Engineer: The site on this target offers helix side chains such as Val90 and Ala91, two histidines, several lysines, and a strand, Leu97 to Val100, with backbone to bond to. How does a nanobody cover greasy, charged and bare-backbone surface all at once? The target is a stress-response A/B barrel domain-containing protein from leotiomyceta.
Target sequence: MSLTHTVLFQFKADVDSNDVKETCKGFLNLKDQCIHPTSNNPYIISVKGGKDNSPEGMQNGITHGFVLTFNSAEDRDYYVKSDSAHHAFVAKVGGFLEKVIVVDFEDGVY
The nanobody we start from, numbered sequentially like the target, is this one.
Starting binder: QVQLVESGGGLVQAGGSLRLSCAASGSLSRFFIMGWYRQAPGKQRELVAAIVSEVTKVYADSVKGRFTLSRDNAKNTVYLQMNSLKPEDTAVYYCNVLRGLQYWGQGTQVTVSS

Analyst: It has to divide the work. In the starting model, CDR1 and CDR2 lie over the helices, while CDR3 runs along the strand. Keep in mind that the structures and binding effects we discuss, however plausible, are computed and not measured.

Engineer: Take I33V first. Ile33 is in CDR1, against the target's Val90. Is this mutant worse at binding than the running best, here the starting design?

Analyst: No, it is predicted to be better, so Val33 is carried forward. The contacts don't explain the gain: Ile33 rests on Val90, whereas the shorter Val33 makes only slight contact with it.

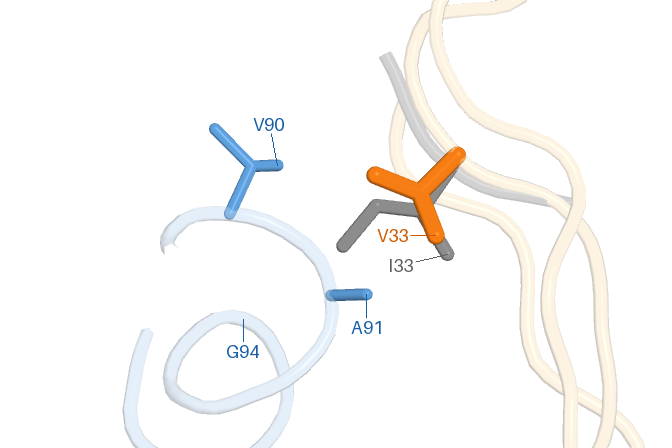
Close-up of I33V, with the old side chain in gray, the new one in orange, and the target's Val90, Ala91 and Gly94 in blue. The close-ups each come from a single predicted structure, whose polar contacts are dashed; a bond that most other predictions lack is treated as absent in the text.

Engineer: Now T56P + L98G. Thr56 in CDR2 hydrogen-bonds to the target's His87, and Leu98 in CDR3 covers its Val100. Worth it?

Analyst: Probably not; binding is predicted to fall by a large margin, and neither change is kept. The model gives no trustworthy placement for the mutant, so there are no new contacts to read. Proline can't offer the hydroxyl that threonine has, and glycine has no side chain to cover Val100, so either loss may contribute.

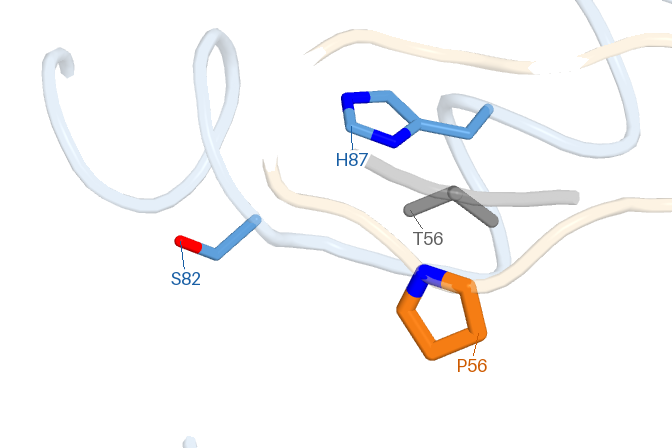
Close-up of T56P laid onto the earlier design's pose, with the target's Ser82 and His87.

Engineer: Then T56I + G100S. This swaps Thr56 for a greasy side chain, and alters Gly100 in CDR3, whose backbone bonds to the backbone of the target's Val100. Would the binder bind better or worse?

Analyst: Much worse, by prediction, and the running best stands. Again the pose can't be trusted. Isoleucine can't hydrogen-bond to His87, which may matter, but the two changes aren't separated.

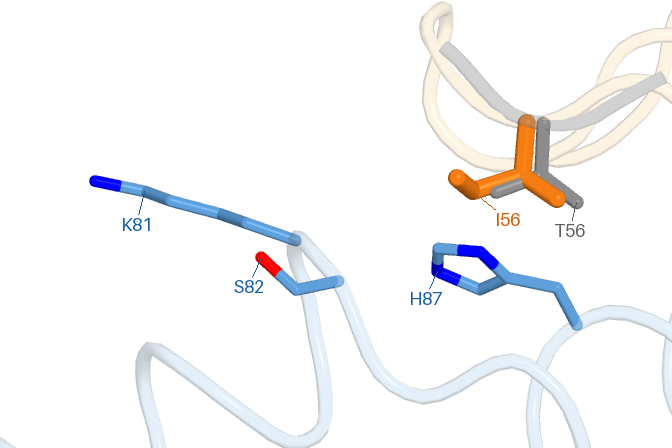
Close-up of T56I, with the target's Lys81, Ser82 and His87.

Engineer: Next, F32Y + Q102I. Phe32 in CDR1 sits on the target's Val90. Gln102 in CDR3 lies along the strand, bonding to the backbone of Gly94, Leu97 and Glu98. Describe how this mutant binds compared with the running best.

Analyst: It is predicted to bind far more tightly, and both changes are carried forward. Tyr32 still covers Val90, and it adds contact with Val80 and a side-chain hydrogen bond to that residue's backbone. Ile102 gives up the glutamine's hydrogen bonds and rests on Leu97 and Lys99 instead. The tyrosine's hydroxyl plausibly helps, but the pair came together, so neither can claim the gain.

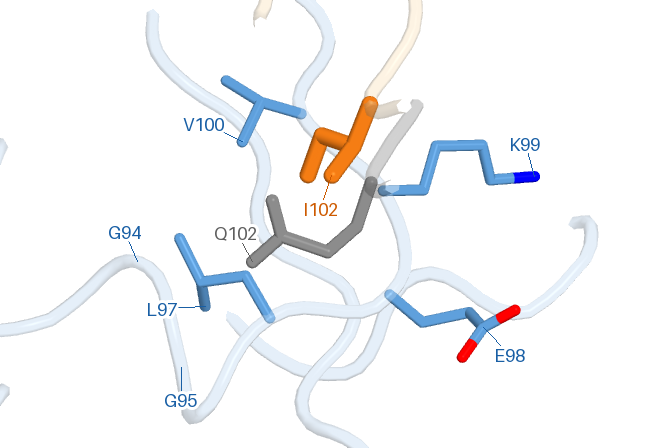
Close-up of Q102I, with the target's Gly94, Gly95, Leu97, Glu98, Lys99 and Val100.

Engineer: T56G + I102F: one strips Thr56 of its side chain, the other puts an aromatic ring on the strand. Is this mutant worse than the running best?

Analyst: Yes, it is predicted to be worse, and both changes are dropped. Phe102 touches more of the strand, from Leu97 to Val100, and regains a backbone bond with Glu98. Gly56 has lost the hydrogen bond to His87 and nearly all contact with it. That loss may outweigh the added ring, though the test can't prove it.

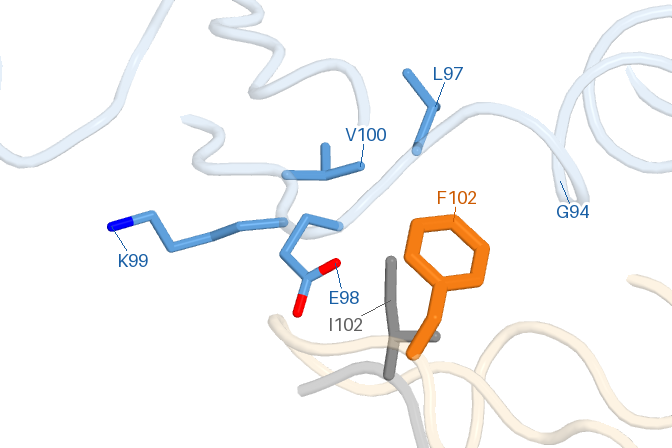
Close-up of I102F, with the target's Gly94, Leu97, Glu98, Lys99 and Val100.

Engineer: Y32I is a single change, replacing the CDR1 tyrosine on Val80 and Val90 with an aliphatic side chain. Worth it?

Analyst: Probably not; a large fall in binding is predicted, and Tyr32 stays. Ile32 keeps only a faint touch on Val90 and loses both the contact with Val80 and the hydrogen bond to its backbone. Here the effect belongs to this position alone, and the likely reason is that isoleucine has neither ring nor hydroxyl.

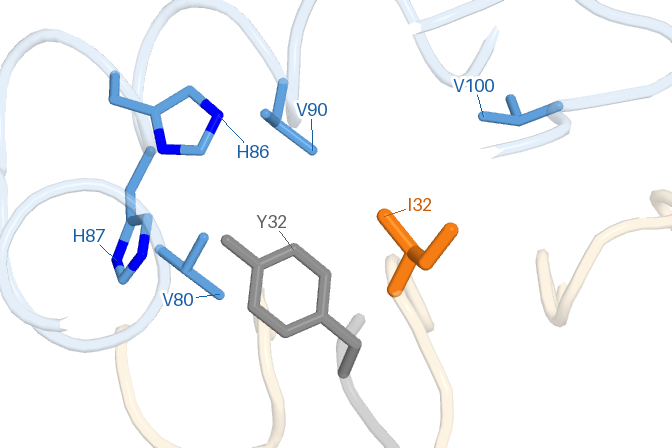
Close-up of Y32I, with the target's Val80, His86, His87, Val90 and Val100.

Engineer: What about Y32F + I102E? The first removes just the hydroxyl; the second puts an acid on the strand, close to the target's Glu98 and Lys99. Better or worse?

Analyst: Far worse, as predicted, so the running best is unchanged. No reliable pose comes out, and the contacts can't say which change hurts. One plausible contributor is repulsion between Glu102 and Glu98.

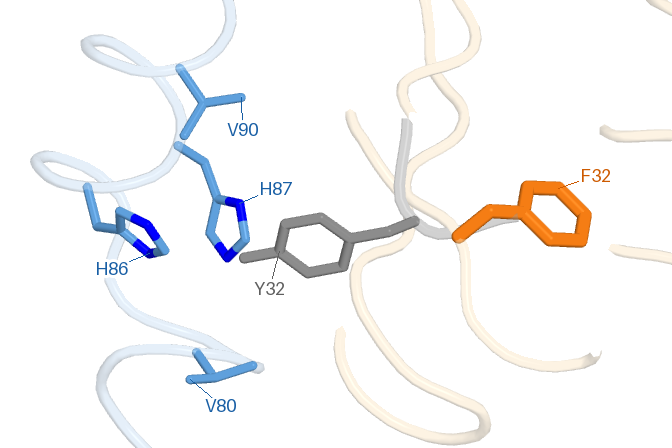
Close-up of Y32F, with the target's Val80, His86, His87 and Val90.

Engineer: Consider S53R. Ser53 in CDR2 hydrogen-bonds to the backbone of the target's Lys81. How does the arginine mutant bind compared with the running best?

Analyst: It is expected to bind much more weakly, and Ser53 is retained. Arg53 reaches Val80 and His87 but loses the bond to Lys81, and Tyr32 loses its bond to Val80 as well. A long, positively charged side chain probably suits a spot beside a lysine poorly.

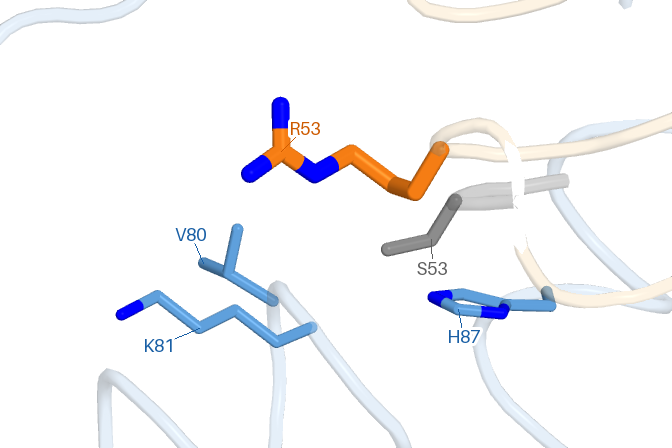
Close-up of S53R, with the target's Val80, Lys81 and His87.

Engineer: Y32W keeps an aromatic at position 32 but makes it larger. Is it worse than the running best?

Analyst: Yes, the prediction is worse, though not drastically, so Tyr32 stays. Trp32 finds new greasy partners in Phe9, Val93 and Val100 and keeps Val90. It loses Val80, including the hydrogen bond, and Ser53 loses its bond to Lys81. The extra bulk may shift the loops away from those polar contacts.

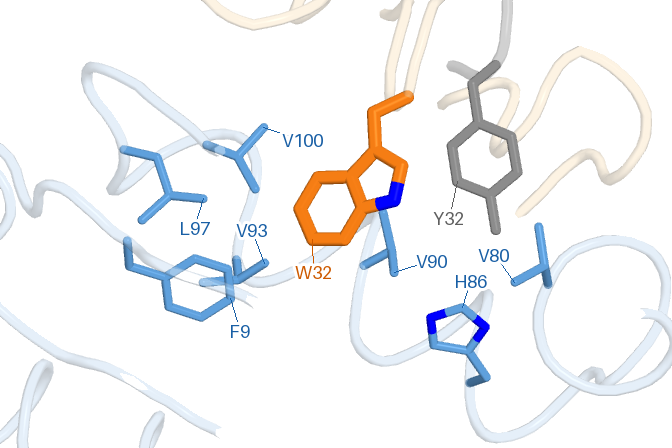
Close-up of Y32W, with the target's Phe9, Val80, His86, Val90, Val93, Leu97 and Val100.

Engineer: V58A trims a CDR2 valine that covers the target's Ala88 and Ala91. Worth it?

Analyst: Probably not; binding is predicted to fall, and Val58 is kept. Ala58 loses Ala88 and only grazes Ala91. The smaller side chain likely leaves that greasy patch less well covered, even though CDR3 gains contacts with Val100 and Lys99.

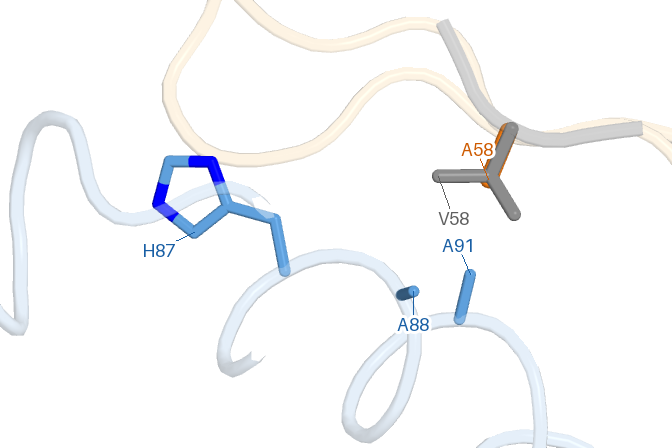
Close-up of V58A, with the target's His87, Ala88 and Ala91.

Engineer: S53I + I102F gives position 53 a greasy side chain and brings back the ring at 102. Better or worse?

Analyst: Much worse, on the model's account, and neither change is adopted. Ile53 still touches Lys81, and Val80 too, but can't make serine's hydrogen bond. Phe102 again spreads over more of the strand. More contact evidently doesn't guarantee tighter predicted binding, and the blame can't be divided.

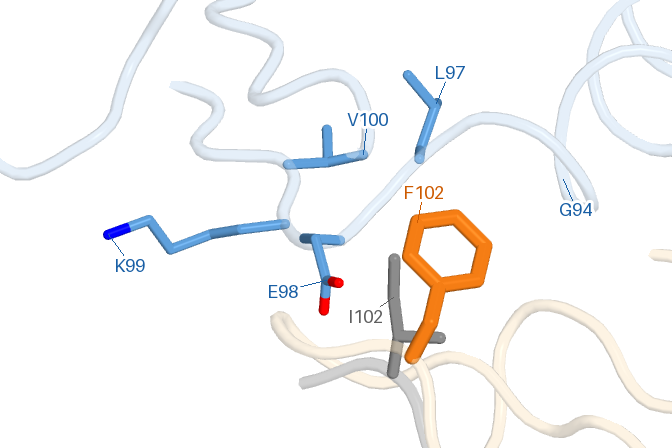
Close-up of I102F, with the target's Gly94, Leu97, Glu98, Lys99 and Val100.

Engineer: V33L + S53N lengthens the CDR1 side chain near Val90 and swaps one small polar residue for another near Lys81. Describe its binding against the running best.

Analyst: It is predicted to bind more tightly, and both changes are carried forward. Leu33 rests properly on Val90, and Asn53 keeps the hydrogen bond to Lys81's backbone. Elsewhere, Asn96 bonds to the backbone of Gly94, and Leu98 and Gly100 regain their contacts with Val100. Leucine's greater reach is a plausible help, but the pair shares the credit.

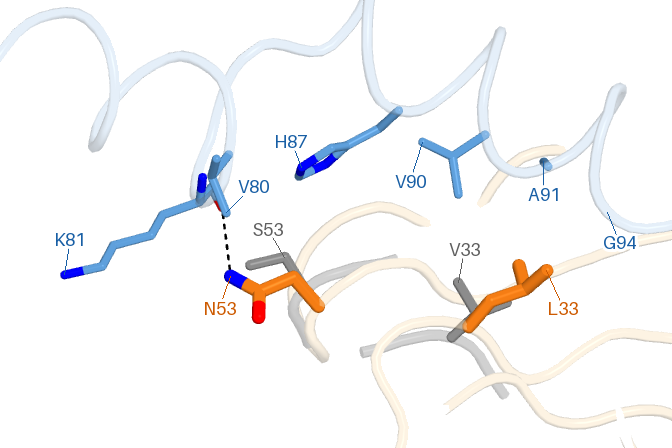
Close-up of S53N and V33L, with the target's Val80, Lys81, His87, Val90, Ala91 and Gly94.

Engineer: V58W + I102Y installs two large aromatics, one over the alanines and one on the strand. Is this mutant worse than the running best?

Analyst: Yes, far worse by prediction, and both are discarded. Trp58 keeps Ala88 and Ala91 and adds Lys92, while Tyr102 touches more of the strand. Asn96 loses its bond to Gly94, but the contacts don't really explain so large a drop.

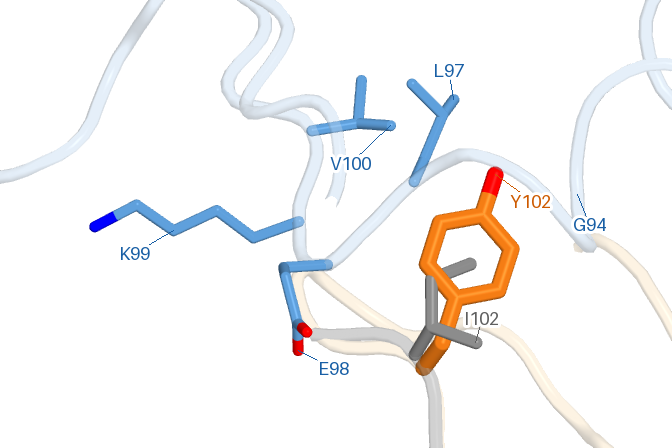
Close-up of I102Y, with the target's Gly94, Leu97, Glu98, Lys99 and Val100.

Engineer: V52M + T56D: Val52 in CDR2 sits on the target's His87 and Val90, and Thr56 bonds to His87. Worth it?

Analyst: Probably not; a large loss of binding is predicted, and the running best holds. Without a dependable pose, the contacts offer no reason, and the two changes can't be told apart.

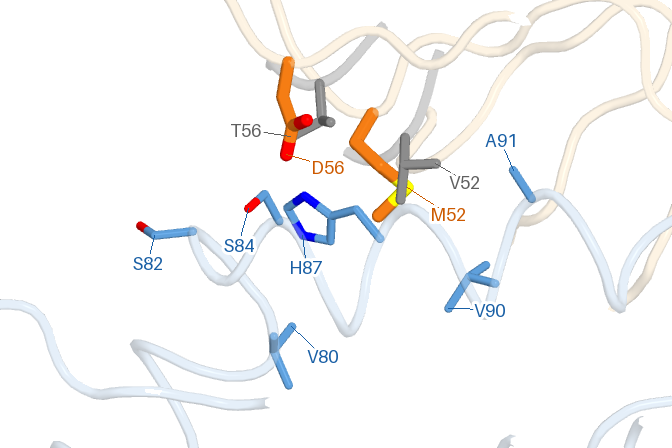
Close-up of T56D and V52M, with the target's Val80, Ser82, Ser84, His87, Val90 and Ala91.

Engineer: N53D + G100N puts an acid near Lys81 and a side chain on Gly100. Better or worse?

Analyst: Far worse, the prediction says, so Asn53 and Gly100 remain. Asp53 loses the hydrogen bond to Lys81's backbone and only skims Val80, Lys81 and His87. Asn100 keeps its backbone bond with Val100. The lost bond may matter, but an acid near a lysine could have been expected to help, so the cause stays open.

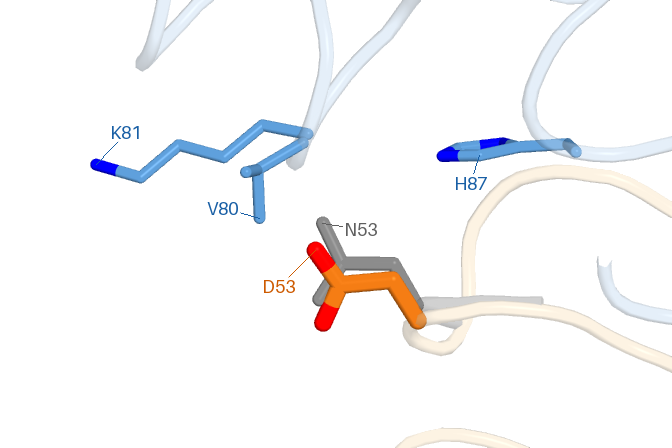
Close-up of N53D, with the target's Val80, Lys81 and His87.

Engineer: And N53D + L98P, which pairs the same acid with a proline in place of the leucine on Val100?

Analyst: It is predicted to bind much more weakly than the running best, which is unchanged. The pose is unreliable, so the contacts can't apportion the loss between Asp53 and Pro98.

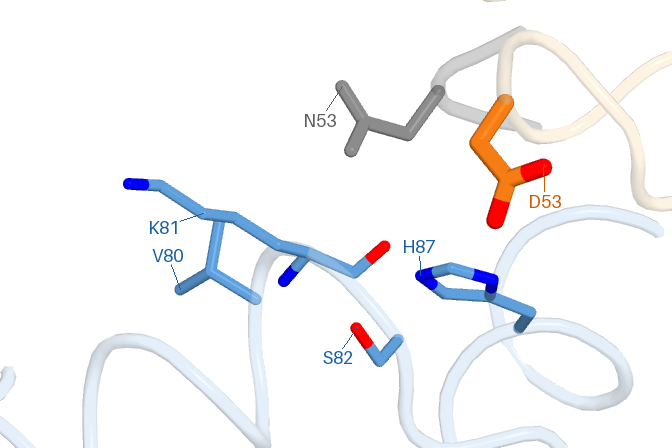
Close-up of N53D laid onto the earlier design's pose, with the target's Val80, Lys81, Ser82 and His87.

Engineer: Which design comes out on top, then?

Analyst: The V33L + S53N mutant. Against the start it carries F32Y, I33L, S53N and Q102I, and its predicted binding is far better.
Best design: QVQLVESGGGLVQAGGSLRLSCAASGSLSRFYLMGWYRQAPGKQRELVAAIVNEVTKVYADSVKGRFTLSRDNAKNTVYLQMNSLKPEDTAVYYCNVLRGLIYWGQGTQVTVSS

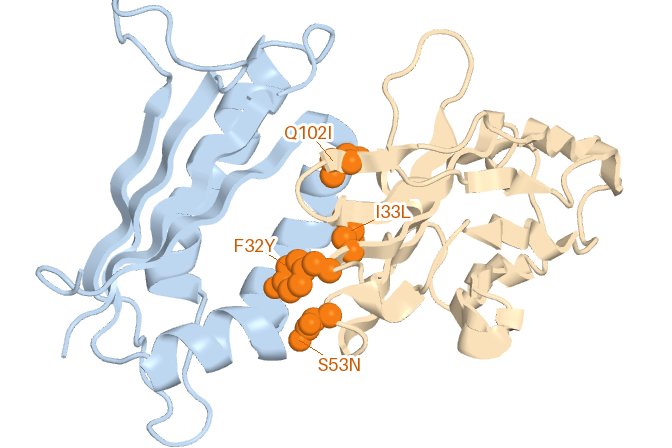
The whole complex, with the target in pale blue, the binder in pale orange, and the side chains that differ from the start as orange spheres.

Engineer: So what does this target want from a binder?

Analyst: The predictions favor a tyrosine at 32, greasy enough for Val90 and polar enough to bond to Val80's backbone; isoleucine and tryptophan each fare worse there on their own. Position 53 favors a small, neutral, polar side chain that bonds to Lys81's backbone. Arginine fails alone, while isoleucine and aspartate fail only in company. Valine at 58 suits the alanines better than alanine does; tryptophan is doubtful, having been tried only in a pair.

At 33, aliphatic side chains serve, though contacts don't explain their ranking. Thr56 is best left alone: every mutant that replaces it is predicted to be worse, always alongside another change. Along the strand, isoleucine at 102 belongs to the best design, and phenylalanine, tyrosine and glutamate appear only in losing pairs. Leu98 and Gly100 also look worth keeping, with the same caveat. Above all, avoid trading a well-placed hydrogen bond for sheer contact area.